Mutating a minibinder against a Nudix hydrolase domain-containing protein

The starting design is a 66-residue minibinder whose two helices lie against a Nudix hydrolase domain-containing protein from Bacillales. We have no binding measurements, so every structure and effect here is a computational prediction.

Target sequence: MMIDDMEIHYNQCPESYQYVLVVLYYKDQFVFVKNKKRKWEFTGGKKEDGETILEVAKREAWEEAGAVIENIQVVGYYTLTNHENVIISAAEVLYFEDIPAFSETTEVRLSTTLPSEEELSFTDGIYKSIFSHIKEHGYES

Starting design: VTEREKERLARALVREARRTLDEIEDVNAAVYRRLEEEAPDSPAAREMAEIGKLLRELVWKLRRLQ

Modelled complex:
């Protein structure tokens, strides 16, 4: 099956996945991180051997944003053109601590809106689709 | 039992230890949330946050071994 980068499979989990995207929110704001080699993005990263989805989300949130999180929920997934699957998750930030010194994150931003397309690391429309879905269906009441 | 098999067993045991610490860290976070709701900025809440930081650092260290 050909799945383009605009097709998101909500409320579904794939047989396998390689990445977890973690949409963090704190007091009605979304968390974005600036990567030293890229631009602004949601937190997330590659699954490591033996990790569950929740373990990846927890690790990446802390490594990239210094975020201690709870209420981790799988929103859905999308498939890259190379057939790798990206889990979309959302989580509430309980509090922030200092970003670990080994992190590639240079800055953390809280915002009620997406960064402009020029500021985003990824411009394929996926972030806008995810953002719209979460605003329409919520991740919590 | 080969050396490769011993190494695989050791990594699996480290992974189990890491998951146990992750579970303790989850409990720590839940307690912190309750303390902040009922007694924000209390000494107990501050101590639980410090304990959480140590747990997350330990989890990170164990993850490098598994």
């Amino acid at each position: 099956m050909m799945i383009d980068d605009m097709e998101i499979h909500y409320n579904q989990c794939p047989e396998s996945y390689q990445y977890v995207l973690v949409v963090l929110y704190y007091k009605d704001q979304f968390v974005f991180v600036k990567n030293k080699k890229r631009k602004w993005e949601f937190t997330g990263g590659k699954k490591e051997d033996g990790e569950t989805i929740l373990e990846v989300a927890k690790r990446e949130a802390w490594e990239e944003a210094g975020a201690v999180i709870e209420n981790i929920q799988v929103v859905g997934y999308y498939t890259l053109t190379n057939h790798e699957n990206v889990i979309i998750s959302a989580a509430e930030v309980l509090y922030f601590e200092d970003i670990p010194a080994f992190s590639e994150t240079t800055e953390v931003r809280l915002s009620t809106t997406l960064p402009s397309e020029e500021e985003l690391s990824f411009t394929d429309g996926i972030y806008k689709s995810i953002f719209s879905h979460i605003k329409e269906h919520g991740y919590e009441s | 039992v080969t050396e490769r098999e011993k190494e695989r067993l050791a990594r699996a045991l480290v992974r189990e230890a890491r998951r146990t610490l992750d579970e303790i860290e989850d409990v720590n976070a839940a307690v912190y949330r309750r303390l902040e709701e009922e007694a924000p900025d209390s000494p107990a809440a501050r101590e639980m946050a410090e304990i959480g930081k140590l747990l997350r650092e330990l989890v990170w260290k164990l993850r490098r071994l598994q």

The binder's helix 1 runs from the target's G50, past the helical residues E55 and K58, to a strand surface around E70, L94 and Y95. Helix 2 faces the target's Y95, E97, W62 and F102, and ends near its E51 and R59. Each mutant is made from the best design so far and compared with it.

1. Q: Binder R19, in helix 1, forms a salt bridge with target E55 and a hydrogen bond to the backbone of target G50. Would the binder be predicted to bind better or worse after R19H? A: Better. Histidine hydrogen-bonds to both partners, so a compact polar ring seems sufficient here, without a full charge. Binder D22 also settles against target E55, while binder R63 gains a salt bridge with target E48 and binder Q66 a hydrogen bond to the target's D49 backbone. R19H is carried forward.

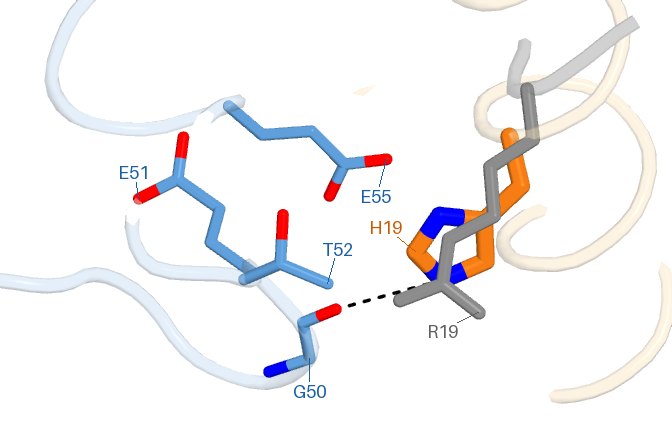
R19H beside target G50, E51, T52 and E55, with the old side chain gray, the new one orange and target residues blue. The close-ups each come from a single predicted structure, whose polar contacts are dashed; only those that persist from model to model count as bonds in the text.

2. Q: Binder R56, in helix 2, rests against target W62 and V68, hydrogen-bonds to Y95 and forms a salt bridge with E97. Does R56I confer improved recognition in the model? A: No, predicted recognition worsens greatly, and the binder cannot be placed reliably. Isoleucine is hydrophobic but probably lacks the reach and charged tip that let arginine serve all these partners.

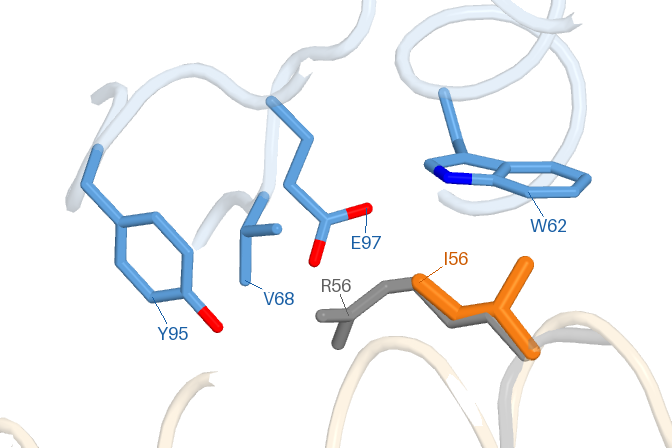
R56I overlaid on the earlier design's pose, with target W62, V68, Y95 and E97.

3. Q: Binder E25, in helix 1, forms a salt bridge with target K58. Is predicted binding lower or higher after E25N? A: Much lower, with no dependable docking position. Asparagine removes a negative charge near the lysine and is also a poorer helix former; either change could contribute.

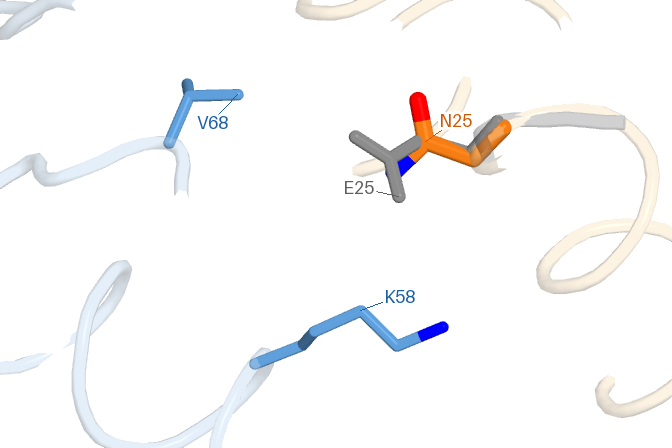
E25N near target K58 and V68.

4. Q: In binder helix 1, A29 grazes target L94, Y32 lies against L94 and Y95, and R33 touches L94 and pairs with E70. Is the A29G, Y32N, R33N mutant expected to hold the target more tightly? A: Seemingly not; its modelled grip loosens sharply and its placement becomes uncertain. Together the mutations remove hydrophobic cover and a charge, and may weaken the helix, but their effects cannot be separated.

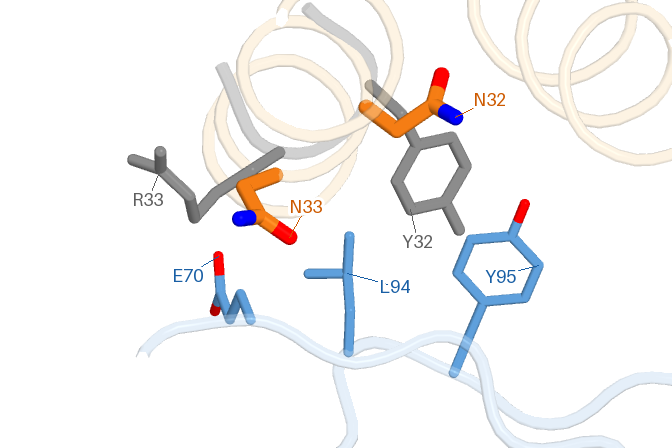
R33N and Y32N overlaid on the earlier design's pose, with target E70, L94 and Y95.

5. Q: Binder R56 still links target W62, V68, Y95 and E97. After R56L, does predicted binding go down? A: Yes, a long way, and no trustworthy complex emerges. Leucine suits helices better than isoleucine yet fares badly too, which points to arginine's length and polar end as what matters.

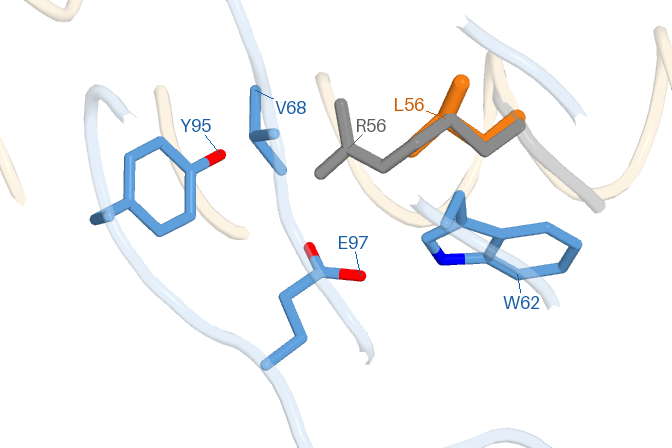
R56L overlaid on the earlier design's pose, with target W62, V68, Y95 and E97.

6. Q: Binder D26, in helix 1, forms a salt bridge with target K58. Would binding be expected to be better or worse after D26H? A: Worse, apparently. Histidine only brushes the lysine. Binder R33 gains a salt bridge with target E92 and binder R63 meets target E51, but these seemingly do not make up for the lost acid.

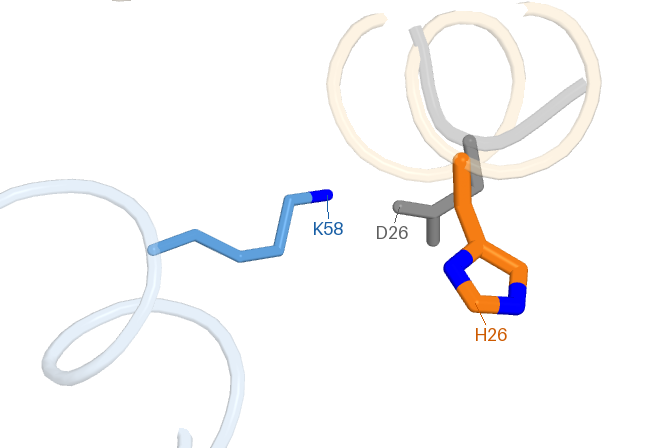
D26H beside target K58.

7. Q: Binder H19 hydrogen-bonds to target E55 and the G50 backbone. Does H19Y improve predicted recognition? A: No, it worsens, and the binding arrangement is left in doubt. Tyrosine's larger, rigid ring may be unable to position a donor as histidine or a flexible arginine can.

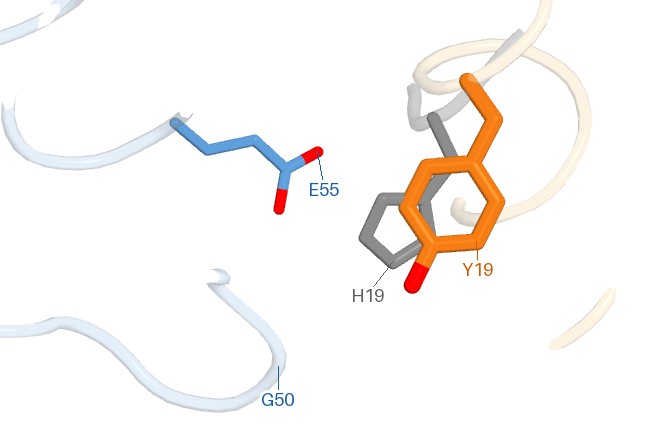
H19Y beside target G50 and E55.

8. Q: Binder A29 makes only glancing contact with target L94. Is computed binding lower or higher after A29V? A: Higher. Valine lightly touches target V68, I69 and L94, and binder R63 comes to rest against target E51. A little more hydrophobic bulk probably fills spare room over the strands. A29V joins R19H in the best design so far.

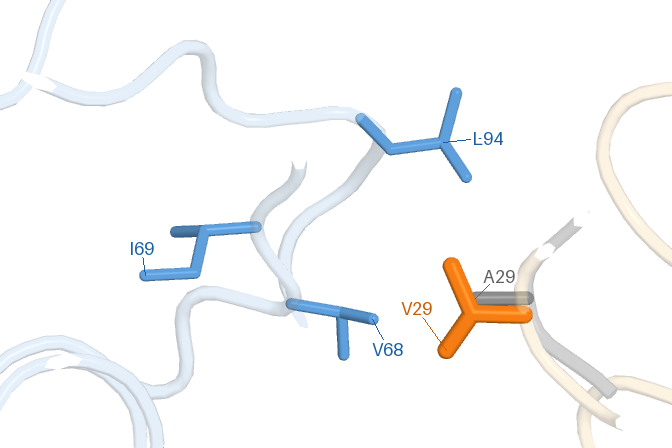
A29V with target V68, I69 and L94.

9. Q: Binder R11, in helix 1, has no persistent contact with the target. Does the R11K mutant hold on more tightly in the model? A: Seemingly not; its predicted grip stays similar. Lysine keeps the charge and likewise stays clear of the target, and binder R63 loses its packing against target E51 at no evident cost. The mutation is not kept.

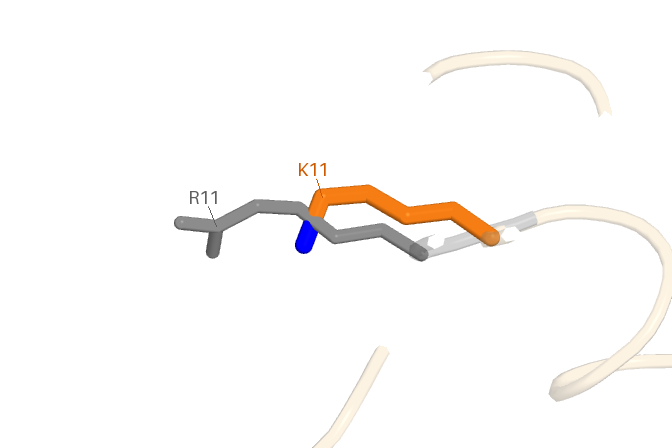
R11K, with no target residue close enough to be drawn.

10. Q: Binder K53, in helix 2, lies against target E97. After K53N, does modelled binding go down? A: Yes, steeply, and the model cannot settle on a placement. Short, neutral asparagine probably cannot replace a long, positive side chain beside this acidic loop residue.

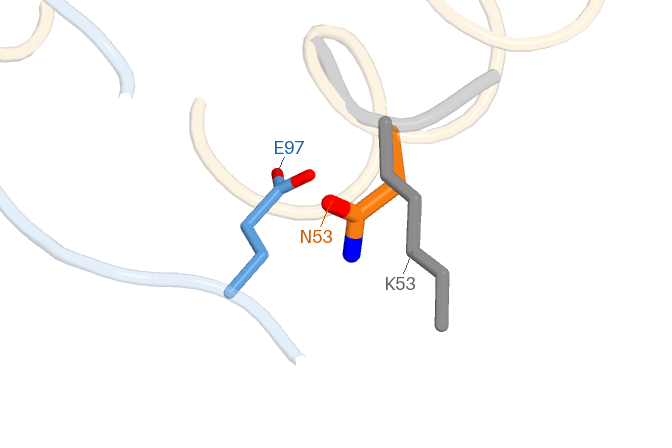
K53N overlaid on the earlier design's pose, with target E97.

11. Q: Binder V29 sits lightly on target V68, I69 and L94. Would the binder be predicted to bind better or worse after V29W? A: Far worse, with no reliable docking. The space that accepts alanine and favors valine is probably too shallow for tryptophan.

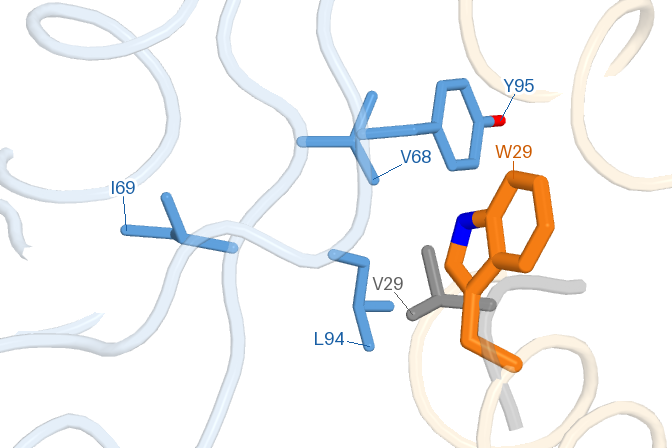
V29W with target V68, I69, L94 and Y95.

12. Q: In binder helix 2, M48 and L55 make no lasting target contact, while W60 lies against target W62 and F102. Do M48I, L55I and W60M together improve predicted recognition? A: No, it worsens. Methionine still reaches both aromatic residues and the isoleucines stay off the target, but binder E57 loses touch with target W62. The smaller side chain at 60 may fit less well, although this mutant cannot single out a cause.

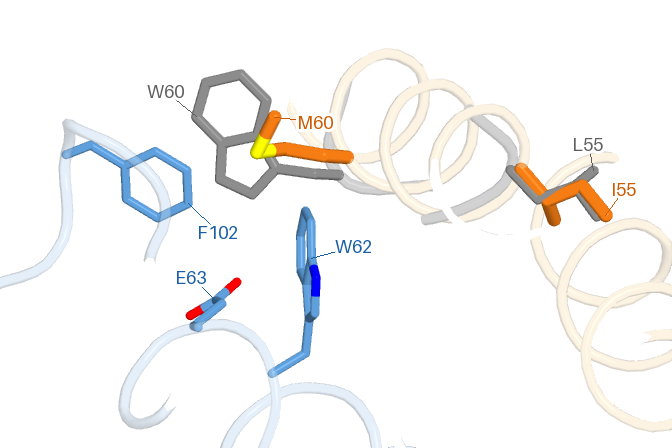
W60M and L55I, with target W62, E63 and F102.

13. Q: Binder K53 touches target E97, and binder W60 touches target W62 and F102. Binder R63 lies against target E48, E51 and R59, forming a salt bridge with E51. Is predicted binding lower or higher after K53R, W60V and R63E? A: Much lower, and the complex is poorly defined. Valine offers little surface to the aromatic residues, and the new glutamate would face target acids. Both are plausible causes, and K53R cannot be judged separately.

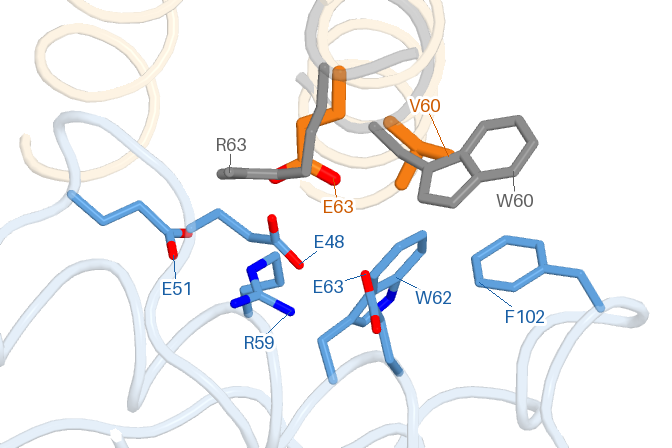
R63E and W60V overlaid on the earlier design's pose, with target E48, E51, R59, W62, E63 and F102.

14. Q: Binder K53 remains against target E97. Is the K53Y mutant expected to hold on more tightly? A: Seemingly not; its modelled grip loosens greatly, leaving its position unresolved. A large neutral residue now fares as poorly as a small one, suggesting that lysine's charge or slender, flexible shape matters.

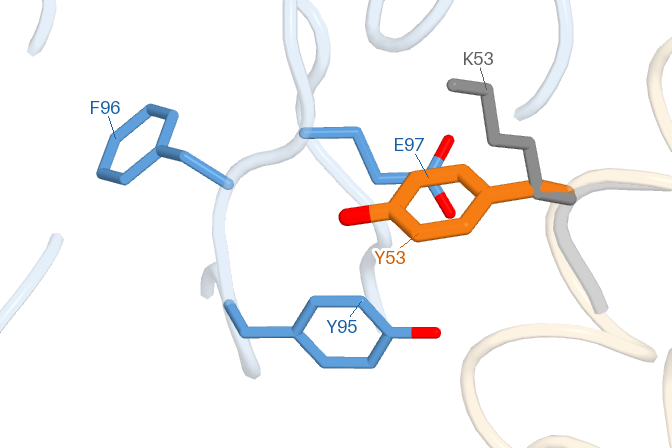
K53Y overlaid on the earlier design's pose, with target Y95, F96 and E97.

15. Q: Binder L13 and M48 have no steady hold on the target. Binder D22, in helix 1, forms a salt bridge and a backbone hydrogen bond with target K58, but presses against the like-charged target E55. After L13F, D22S and M48I, does predicted binding go down? A: No, it goes up. Serine keeps the E55 contact and the backbone bond, and hydrogen-bonds to K58 in place of the salt bridge. Binder R18 trades target E55 for salt bridges with E48 and E51, nearing the like-charged R59. Binder W60 leaves target W62, and binder E25 loses its bridge to K58, so that bridge is evidently dispensable here. Relief of repulsion from E55 is a likely benefit, but F13 and I48, though off the interface, could help through the binder's fold. All three mutations are carried forward.

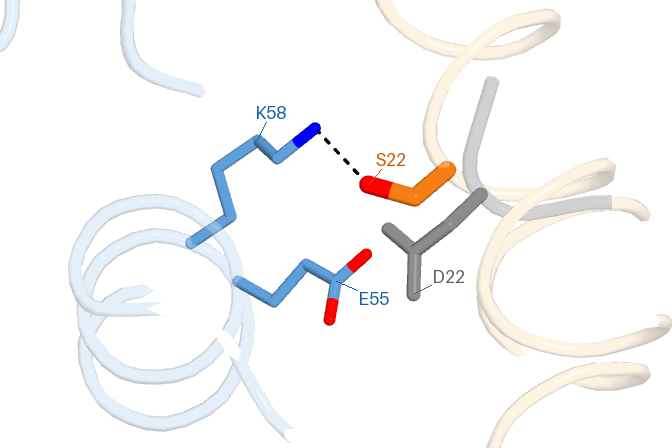
D22S beside target E55 and K58.

16. Q: Binder D26 pairs with target K58, and binder R33 with target E70 and E92. Binder R63 pairs with target E48 and E63 while lying against R59. Would predicted binding be better or worse after D26E, R33L and R63E? A: Far worse, without a credible placement. D26E preserves charge, whereas the other mutations remove positive charges facing target acids. Lost charge complementarity is the likely explanation, though no single mutation can be blamed.

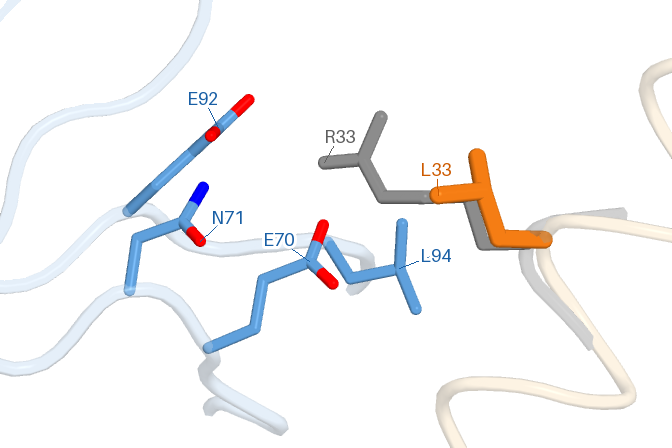
R33L overlaid on the earlier design's pose, with target E70, N71, E92 and L94.

17. Q: Binder W60 now rests against target F102. Does W60M alone confer improved recognition in the model? A: No, predicted recognition worsens greatly. Methionine touches both target W62 and F102, so the local contacts do not explain the drop. Farther off, binder R18 leaves target E48, E51 and R59 to hydrogen-bond with the G50 backbone, and binder R15 also meets G50. Tryptophan's broad side chain may help set how the whole binder sits.

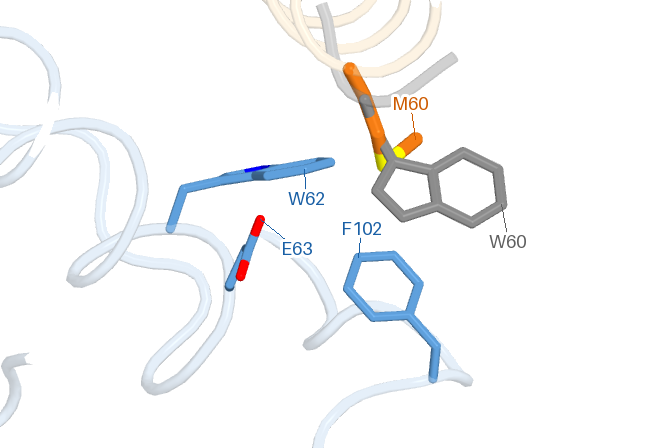
W60M with target W62, E63 and F102.

18. Q: Binder H19 hydrogen-bonds to target E55, binder W60 touches target F102, and binder R63 pairs with target E48 and E63 beside R59. Is computed binding lower or higher after H19K, W60R and R63Y? A: Neither; it is essentially the same. K19 forms a salt bridge with target E55 and bonds to the G50 backbone. R60 lies against target W62 and F102 and pairs with E63, while Y63 hydrogen-bonds to target E51 and leans on E51 and R59. Binder E25 regains target K58 and binder V29 packs against target V68, but binder R18 moves away from target E48, E51 and R59. Gains and losses may cancel, and the mutations are not kept.

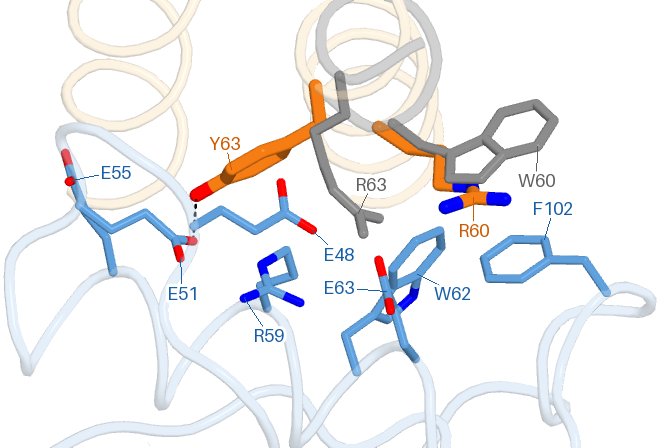
R63Y and W60R with target E48, E51, E55, R59, W62, E63 and F102.

The best design overall is mutant 15, which carries L13F, R19H, D22S, A29V and M48I. It is predicted to bind far better than the starting design, with a confidently modelled interface.

Final design: VTEREKERLARAFVREARHTLSEIEDVNVAVYRRLEEEAPDSPAAREIAEIGKLLRELVWKLRRLQ

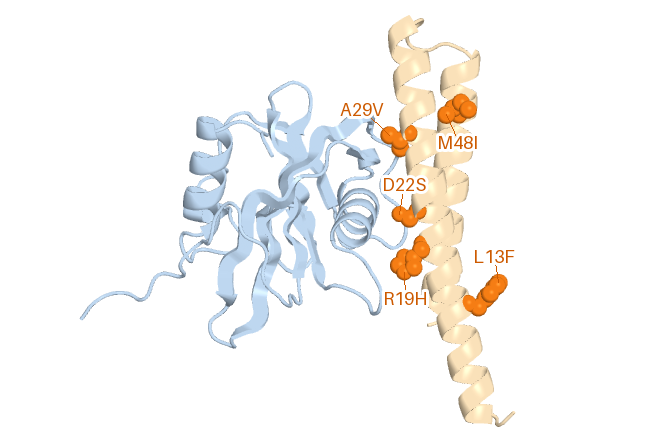
The whole final complex, with the target pale blue, the binder pale orange and side chains that differ from the start as orange spheres.

What does this target want from a binder? In helix 2, the predictions favor arginine at 56, spanning target W62, V68, Y95 and E97, and lysine at 53 beside E97. They favor tryptophan over methionine at 60, near target F102, although arginine is tolerated there alongside other mutations. Binder R63 complements the nearby target acids, and tyrosine can stand in for it within that same combination.

In helix 1, the predictions favor histidine at 19 for target E55, aspartate at 26 for target K58, glutamate over asparagine at 25, and a modest hydrophobic residue such as valine at 29. Serine at 22, between target E55 and K58, and the retained Y32 and R33 over the target's strands are supported only by combined mutations. The predictions argue against aliphatic replacements at 56, neutral residues at 53, tyrosine at 19, histidine at 26 and tryptophan at 29, and more tentatively against an acid at 63.